# Designing a nanobody against a Porphyromonas YraN family protein

The nanobody covers a patch of the Porphyromonas YraN family protein built around a strand bearing valine, leucine and glutamate. On one side lies a helix rich in charged residues, and on the other a second helix and the loop that follows it. Every structure here is computed, and every verdict on binding is a prediction from a modeled interface, not a measurement.

Target sequence: MSQLPKRSNGERSDGHQIELFIADELRKRGFVILEQNYKMGFLEVDLIALEGDVLCFIEVKARNRPFVLSELDVLIPPTKQQNMVQVADVFCRNLRGLRYSNVRYDYALVYLPDSTTPRQVQYIRNAFVPTLL

Starting nanobody: QVQLVESGGGSAQPGGSLRLSCAVSGSTFRIVAAGWFRQAPGKQRELVARIYPANGATNYADSVKGRFTISRDNGWNTVYLQSNSLKPEDSAVYYCNVLDYNRRTLEVLDYWGQGTQVTVSS

Computed backbone of the complex, before any changes:
């Protein structure tokens, strides 16, 4: 497991470094990364990727204490979930040239205890399913 | 449009080596993945190896780890598969694949070569 470089004053945020780390880890596991830090107006999704024929919309979260599954709704609240679904809806409607079997919403949770301790990653497939309306 | 042409296939004895090449011609937007797949008779096409231009990362099927190496030239004009310690189970048609992504139009262009036969004698 690789370590992120220490932050210095005036450098980009640890959030960006964590997203780069996750993208690299996903590539090693066979994902094809299409977009990193994808923005649509004020809406954003951290990663858009293919796992096989599944189109994945991925939110990355990091903190300095371990994640507990009961905290997921607080860490990634329903409003963020709705924003991810909105981005996915527009992205999928405009996507050409690729057939995909399904859309999935995933979380990449990164535990960052300190600069000297190895990072721990918990990747959650199907972290939420949009409510049908 | 992009065209992919494989070469370097043929016959080998068990324990032998072959180097497959995939010539990439035409204009690309952003190659997000390049790789090799294979298909043996009566079986589904399977991923063998993939390389990612963004950081040079690689991914291999478990059946070829330690024996096959994917690489490319500096200009991404050619993608290679060095196939060592060949086994009869490696016999298949090998296909080059390139995924090219046009972010401006949100188009993923999935290019495939015509394939090259690899036969490892039993």
């Amino acid at each position: 497991m690789s370590q992120l470089p220490k932050r210095s004053n005036g450098e980009r945020s640890d959030g960006h470094q964590i997203e780069l780390f996750i993208a690299d880890e996903l590539r090693k596991r066979g994902f094809v990364i299409l977009e990193q830090n994808y923005k649509m107006g004020f809406l954003e999704v951290d990663l858009i990727a293919l796992e096989g024929d599944v189109l994945c919309f991925i939110e990355v979260k990091a903190r300095n204490r371990p994640f507990v599954l009961s905290e997921l709704d607080v860490l990634i609240p329903p409003t963020k979930q709705q924003n991810m679904v909105q981005v996915a809806d527009v992205f999928c409607r405009n996507l050409r040239g690729l057939r995909y079997s399904n859309v999935r919403y995933d979380y990449a949770l990164v535990y960052l205890p300190d600069s000297t301790t190895p990072r721990q990653v918990q990747y959650i497939r199907n972290a939420f399913v949009p409510t049908l309306l | 449009q992009v065209q992919l042409v494989e070469s370097g296939g043929g016959s080998a004895q068990p324990g032998g080596s072959l180097r497959l090449s995939c010539a990439v011609s035409g204009s690309t937007f952003r190659i997000v993945a390049a790789g090799w797949f294979r298909q043996a008779p009566g079986k589904q096409r399977e991923l063998v190896a993939r390389i990612y231009p963004a950081n040079g990362a690689t991914n291999y099927a478990d059946s070829v780890k330690g024996r096959f190496t994917i690489s490319r030239d500096n200009g991404w004009n050619t993608v290679y598969l060095q196939s060592n310690s060949l086994k009869p189970e490696d016999s298949a048609v090998y296909y080059c694949n390139v995924l090219d992504y046009n972010r401006r139009t949100l188009e993923v262009l999935d290019y495939w070569g015509q394939g090259t036969q690899v036969t490892v004698s039993s």

Numbering runs sequentially along each chain and follows no antibody convention. At the start, the binder's CDR1 loop rests on the target strand, CDR2 meets the stretch from target D24 to V32, and CDR3 spans target L34, E35 and the segment from F91 to L98. Each mutant is made from the working design, the best so far, and compared with it. All substitutions are in the binder.

## 1. Y101→H/L106→Y

Q: What does Y101→H/L106→Y do in CDR3?

A: Predicted affinity decreases sharply. In the working design, binder Y101 lies against target L34 and E35 and hydrogen-bonds to E35. Binder L106 touches target F91 and N94 and pairs its backbone with that of target R96. The mutant cannot be placed reliably. Histidine may fall short of the glutamate, or tyrosine may crowd the leucine's site.

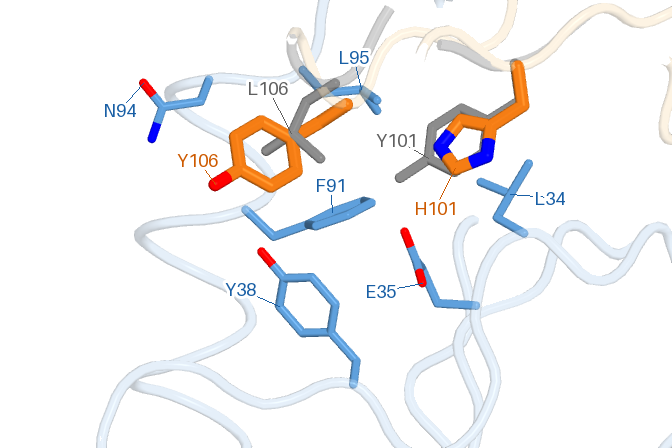
Y101→H/L106→Y is overlaid on the earlier pose near target L34, E35, F91 and N94, with old side chains gray, new ones orange and target residues blue. Here and below, any dashes link polar atoms that lie close in one sampled model; only those that persist from model to model count as bonds in the text.

## 2. Y52→I/A57→K

Q: How does Y52→I/A57→K fare in CDR2?

A: It underperforms badly in silico. Binder Y52 hydrogen-bonds to the backbone of target R27, G30 and F31, which an isoleucine side chain cannot do. Binder A57 grazes target R27, so lysine there might be repelled. With the mutant's pose uncertain, both explanations remain inferences.

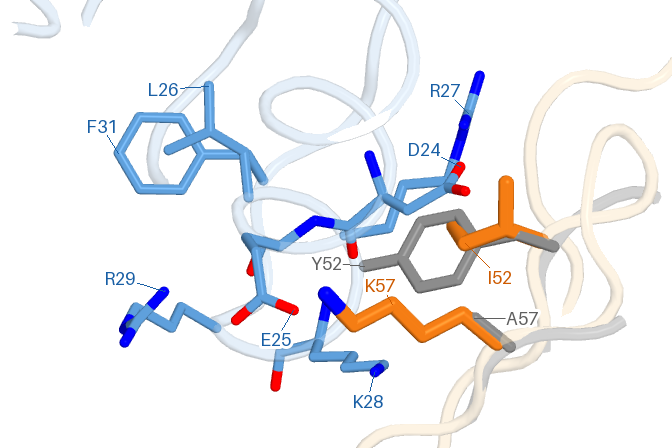
Y52→I/A57→K is laid onto the earlier pose beside target D24, R27, K28 and F31.

## 3. N55→D/L106→D

Q: What follows when N55→D/L106→D puts an aspartate in both CDR2 and CDR3?

A: The predicted effect is strongly negative. Binder N55 hydrogen-bonds to target D24, and aspartate would bring two negative charges together. At binder position 106, it would replace a hydrophobic neighbor of target F91 with a charged one. Either could matter, and no dependable pose emerges.

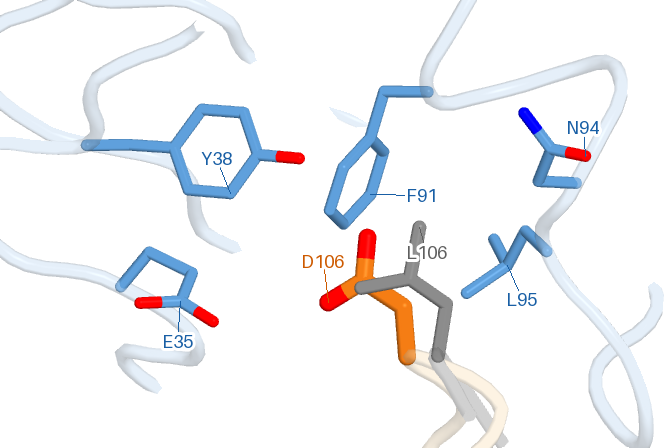
L106→D is superimposed on the earlier pose near target F91, N94 and L95.

## 4. N55→L/T58→S

Q: How does CDR2 respond to N55→L/T58→S?

A: The pair is predicted to be deleterious. Leucine cannot reproduce the hydrogen bond from binder N55 to target D24, while binder T58 only brushes target K28. Losing the polar partner seems the likelier cost, although the mutant's placement is unresolved.

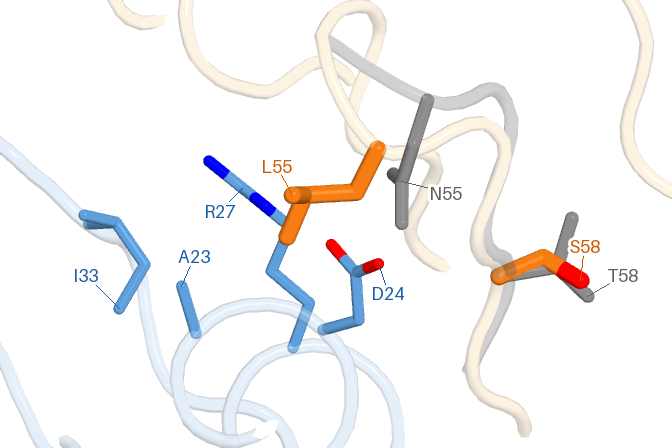
N55→L/T58→S is set on the earlier pose with target A23, D24, R27 and I33.

## 5. R50→L/V108→D

Q: What comes of R50→L/V108→D, in CDR2 and CDR3?

A: Predicted affinity decreases steeply. Binder R50 hydrogen-bonds to the backbone of target G30 and leans on target V32. Binder V108 nestles against target L34 and L98 while its backbone bonds to target R96. The mutant has no trustworthy pose, but leucine lacks arginine's hydrogen-bond donors, and burying aspartate between leucines is probably costly.

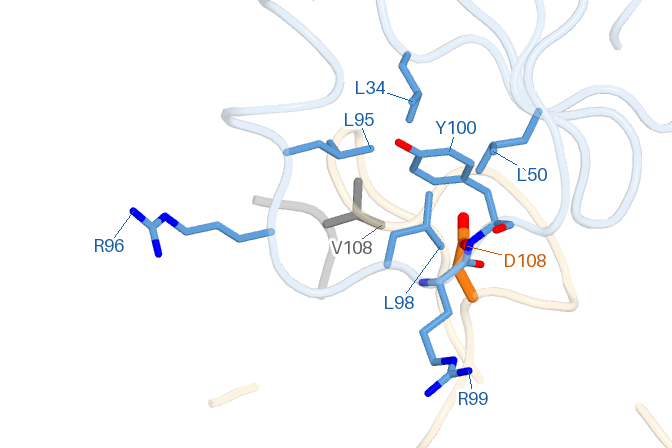
V108→D is overlaid on the earlier pose among target L34, L95, R96 and L98.

## 6. Y52→N/R103→K

Q: How does Y52→N/R103→K, in CDR2 and CDR3, compare?

A: It is predicted to be very harmful. Asparagine gives up the ring that binder Y52 rests against target R27, F31 and V32. Binder R103 forms a salt bridge with target E35, and lysine keeps the charge but alters its reach and geometry. No reliable structure shows which change matters more.

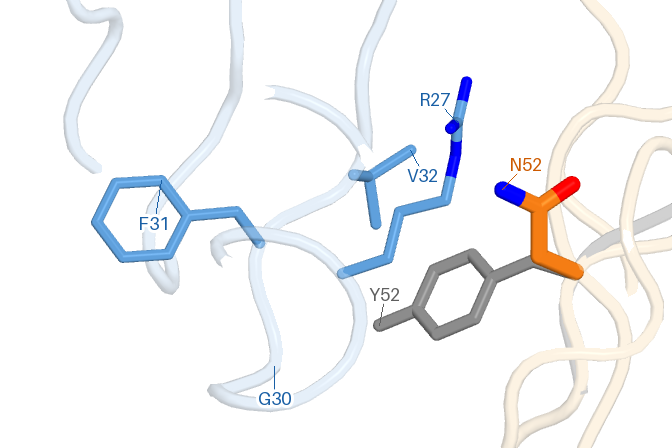
Y52→N is placed on the earlier pose beside target R27, G30, F31 and V32.

## 7. Y52→S/L99→I

Q: What does Y52→S/L99→I do, again in CDR2 and CDR3?

A: Predicted affinity increases, and this mutant becomes the working design. Binder S52 trades tyrosine's broad contacts for a hydrogen bond and close contact with target R27. Binder I99 touches target V32 more lightly than leucine did. A small hydroxyl side chain may let CDR2 settle better against the arginine, but neither substitution is tested alone.

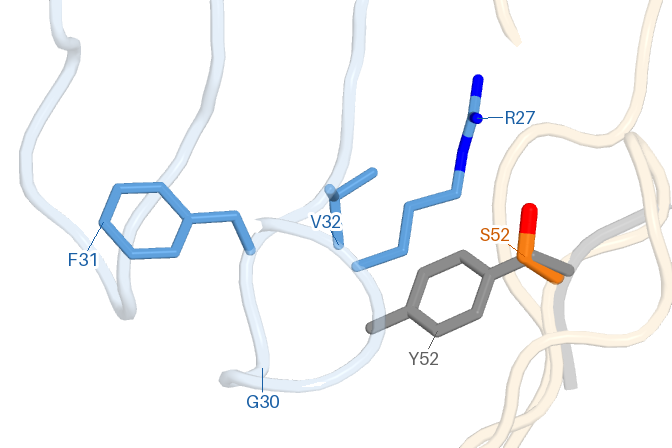
Y52→S is shown with target R27, G30, F31 and V32.

## 8. L109→Y/D110→P

Q: What happens with L109→Y/D110→P, near the end of CDR3?

A: The mutant underperforms in silico. Binder position 109 makes no lasting target contact as either residue, and P110 only skims target G97, where D110 had no steady partner. These contacts do not explain the decline.

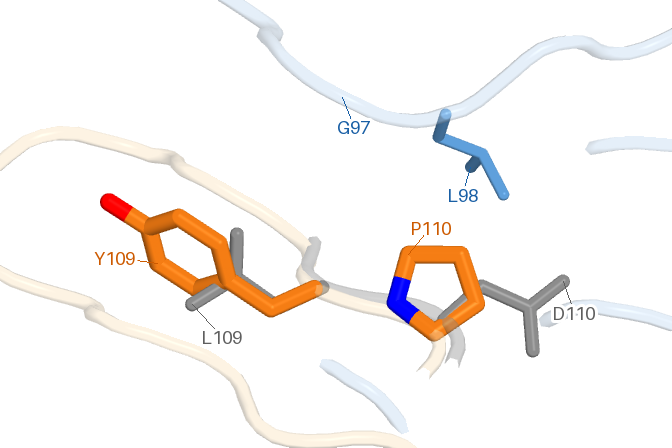
L109→Y/D110→P appears near target G97 and L98.

## 9. T58→Y/V108→D

Q: How does T58→Y/V108→D fare across CDR2 and CDR3?

A: It is predicted to be strongly deleterious. Binder T58 has only glancing contact with target R27 and K28, whereas binder V108 sits against target L34 and L98. The mutant's pose is uncertain. Both mutants carrying V108→D fall far behind, which suggests that this hydrophobic site resists a negative charge.

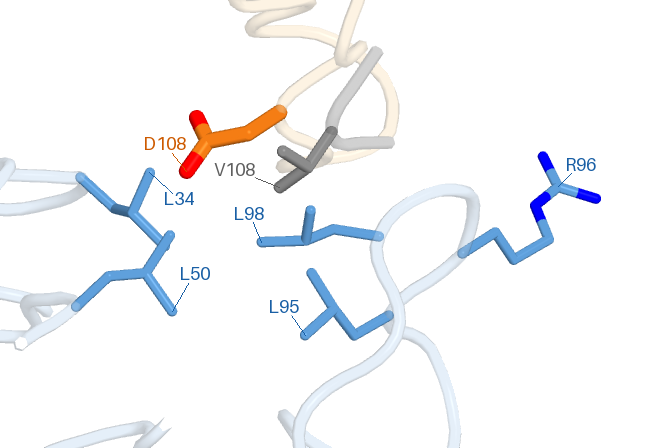
V108→D is laid onto the earlier pose near target L34, L50, L95, R96 and L98.

## 10. A57→D/N59→Q

Q: What is the effect of A57→D/N59→Q in CDR2?

A: Predicted affinity decreases greatly. Binder A57 rests on target R27 in the working design, while D57 lands near target D24, where repulsion is likely. Binder Q59 still touches target G30 but lacks asparagine's hydrogen bond to the backbone of target K28. The bond from binder S52 to target R27 also disappears, so the disturbance seems to spread along the loop.

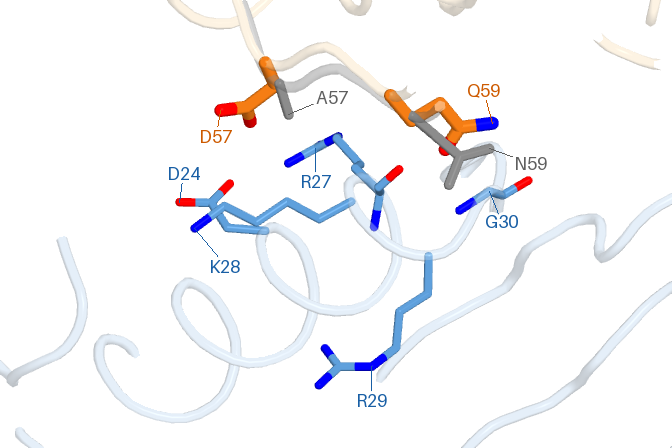
A57→D/N59→Q is drawn with target D24, R27, K28, R29 and G30.

## 11. S52→F/A54→E

Q: Where does S52→F/A54→E, also in CDR2, leave the design?

A: It underperforms by a wide margin in silico. Phenylalanine adds bulk and removes the hydroxyl of binder S52, a hydrogen-bond partner of target R27. Binder A54 only just reaches that arginine, and without a dependable pose the glutamate's role is unclear. Size alone is a doubtful explanation, since tyrosine fits position 52 in the starting design.

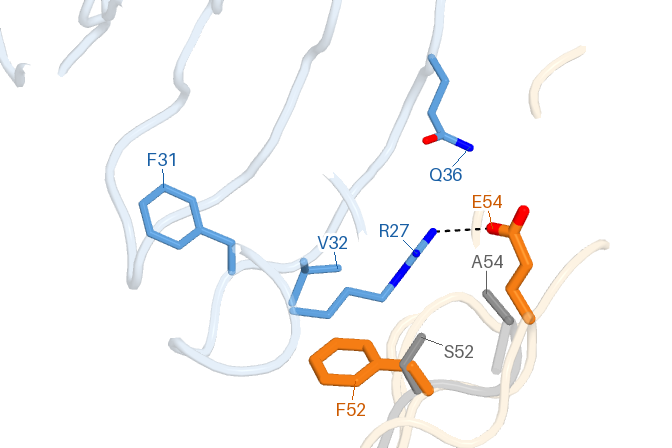
S52→F/A54→E is shown beside target R27, F31, V32 and Q36.

## 12. V32→M/Y101→I

Q: What does V32→M/Y101→I do in CDR1 and CDR3?

A: The predicted effect is large and negative. Binder V32 meets the target's own V32, where a longer methionine may not fit. Isoleucine cannot keep the hydrogen bond from binder Y101 to target E35. The mutant is not placed with confidence, so either could be responsible.

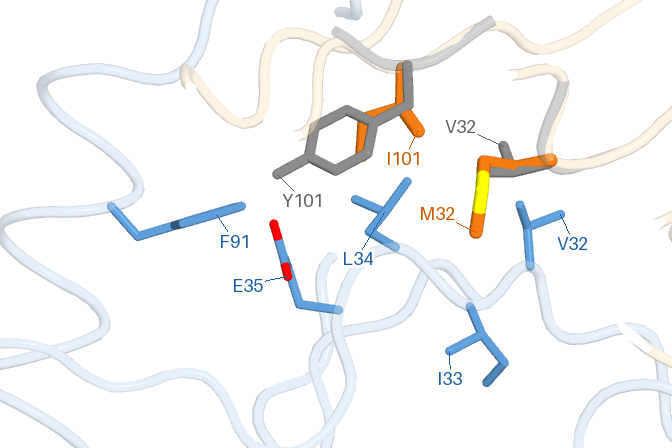
V32→M/Y101→I is superimposed on the earlier pose along target V32, I33, L34 and E35.

## 13. N59→Y/L109→Y

Q: What follows from N59→Y/L109→Y, which adds a tyrosine to both CDR2 and CDR3?

A: The pair is predicted to be beneficial, and both substitutions join the working design. Binder Y59 exchanges a hydrogen bond to the backbone of target K28 for contact across target K28, R29 and G30. A flat ring plausibly suits this helix end. Binder Y109 has no steady target contact, which points toward position 59 without isolating it.

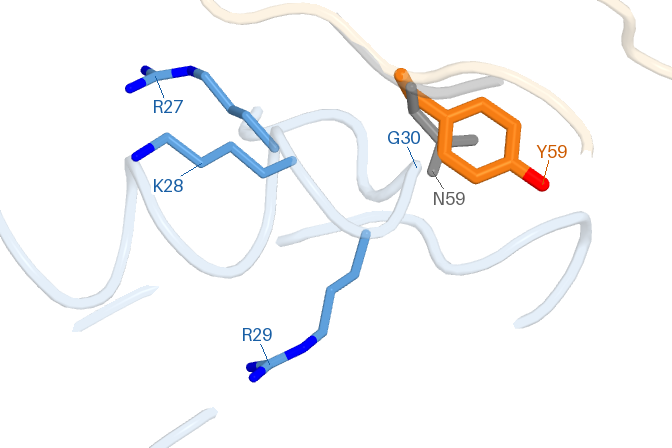
N59→Y appears with target R27, K28, R29 and G30.

## 14. E107→A/D110→P

Q: How does CDR3 respond to E107→A/D110→P?

A: The change is predicted to be roughly neutral and is not carried forward. Alanine loses most of the contact that binder E107 makes with target R96. Meanwhile, binder P110 brushes target G97 and L98, binder V108 gains contact with target L95, and binder Y109 reaches target G97. The gains may offset the loss.

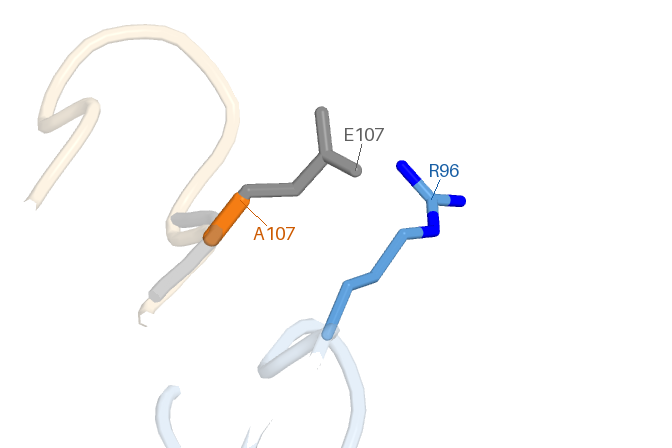
E107→A is drawn beside target R96.

## 15. T58→W/T105→Q

Q: What comes of T58→W/T105→Q, in CDR2 and CDR3?

A: Predicted affinity is about unchanged, and the working design stays. Binder W58 lies against target R27, F31 and V32, far more contact than threonine makes. Binder N55 gains a hydrogen bond to target R27, and binder V108 reaches target L95. However, binder R50 loses its hold on target G30 and V32, and binder S52 loses packing against target R27. Binder position 105 remains marginal. The large ring may simply displace its neighbors' contacts.

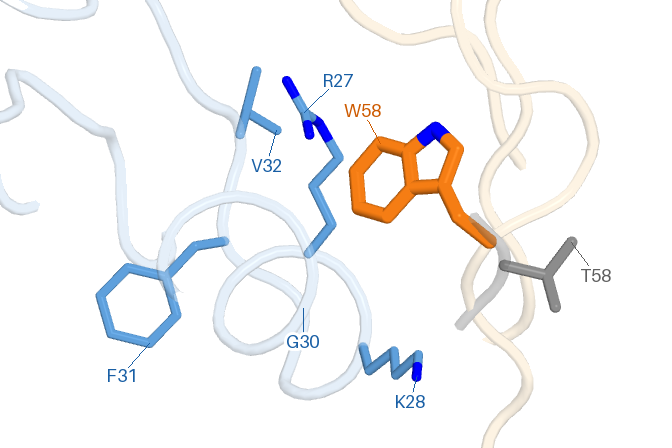
T58→W is shown among target R27, K28, G30, F31 and V32.

## 16. N55→T/L106→I

Q: How does N55→T/L106→I, in CDR2 and CDR3, compare?

A: It outperforms the working design in silico and replaces it. Binder T55 keeps the hydrogen bond to target D24 and adds packing against it. Binder I106 retains leucine's contacts with target F91, N94 and L95 and the backbone bond to target R96. Both new side chains branch close to the backbone and may steady their loops, though their contributions cannot be separated.

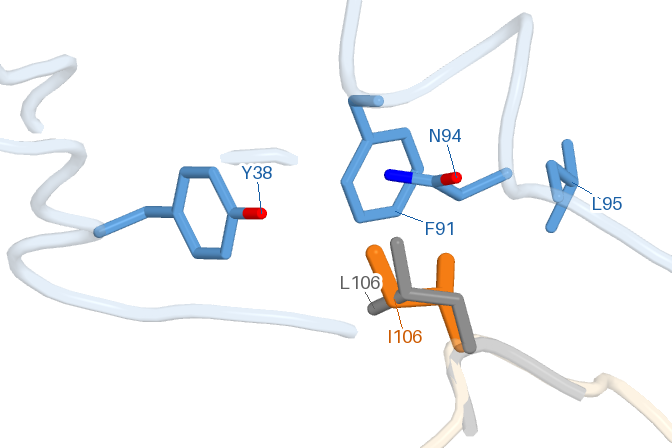
L106→I appears with target Y38, F91, N94 and L95.

## 17. T55→D/Y59→W

Q: What does T55→D/Y59→W do in CDR2?

A: It is predicted to be harmful. Binder D55 gains a salt bridge with target R27 but loses the hydrogen bond to target D24 and sits near that residue's negative charge. Binder W59 covers the same target residues as tyrosine. Repulsion may outweigh the new bridge, consistent with the earlier N55→D mutant, although tryptophan could also contribute.

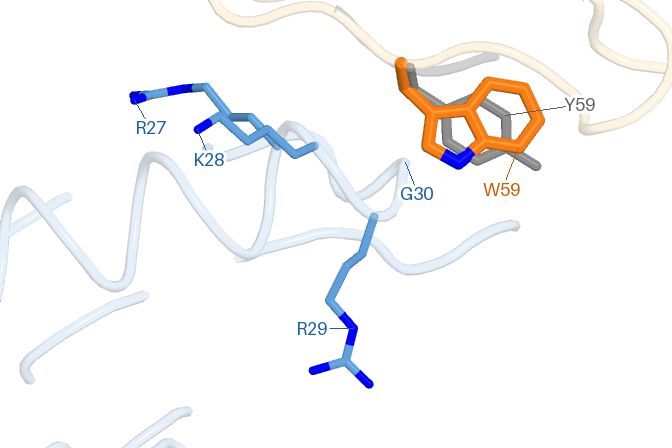
Y59→W is drawn with target R27, K28, R29 and G30.

## The resulting design

The best design is mutant 16, which carries Y52→S/N55→T/N59→Y/L99→I/L106→I/L109→Y. It far outperforms the starting nanobody in silico, and its interface is modeled with confidence.

Final sequence: QVQLVESGGGSAQPGGSLRLSCAVSGSTFRIVAAGWFRQAPGKQRELVARISPATGATYYADSVKGRFTISRDNGWNTVYLQSNSLKPEDSAVYYCNVIDYNRRTIEVYDYWGQGTQVTVSS

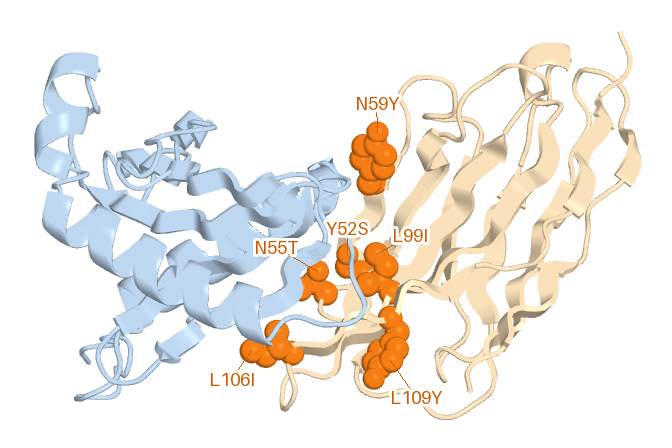
The whole final complex shows the target in pale blue and the binder in pale orange, with side chains that differ from the start as orange spheres.

## What this target wants from a binder

Along the central strand, the predictions favor hydrophobic cover with polar anchors. Binder V32, A33, R50 and I99 gather around target V32, with R50 also bonding to the backbone of target G30. Binder Y101 covers target L34 and hydrogen-bonds to target E35, which binder R103 also contacts.

At the charged helix, they favor small hydroxyl side chains at binder positions 52 and 55, facing target R27 and D24 respectively, with alanine at 57 and tyrosine at 59. Across the patch, they favor branched aliphatic residues: binder I106 against target F91 and L95, and binder V108 against target L34 and L98, both pairing their backbones with target R96.

The predictions argue against aspartate at binder positions 55 and 57, near target D24, and at the hydrophobic positions 106 and 108. Mutants that replace binder R50 or Y101 also fare poorly, and extra bulk at position 58 brings no predicted gain. Because every mutant changes two residues, each preference at a single position is an inference.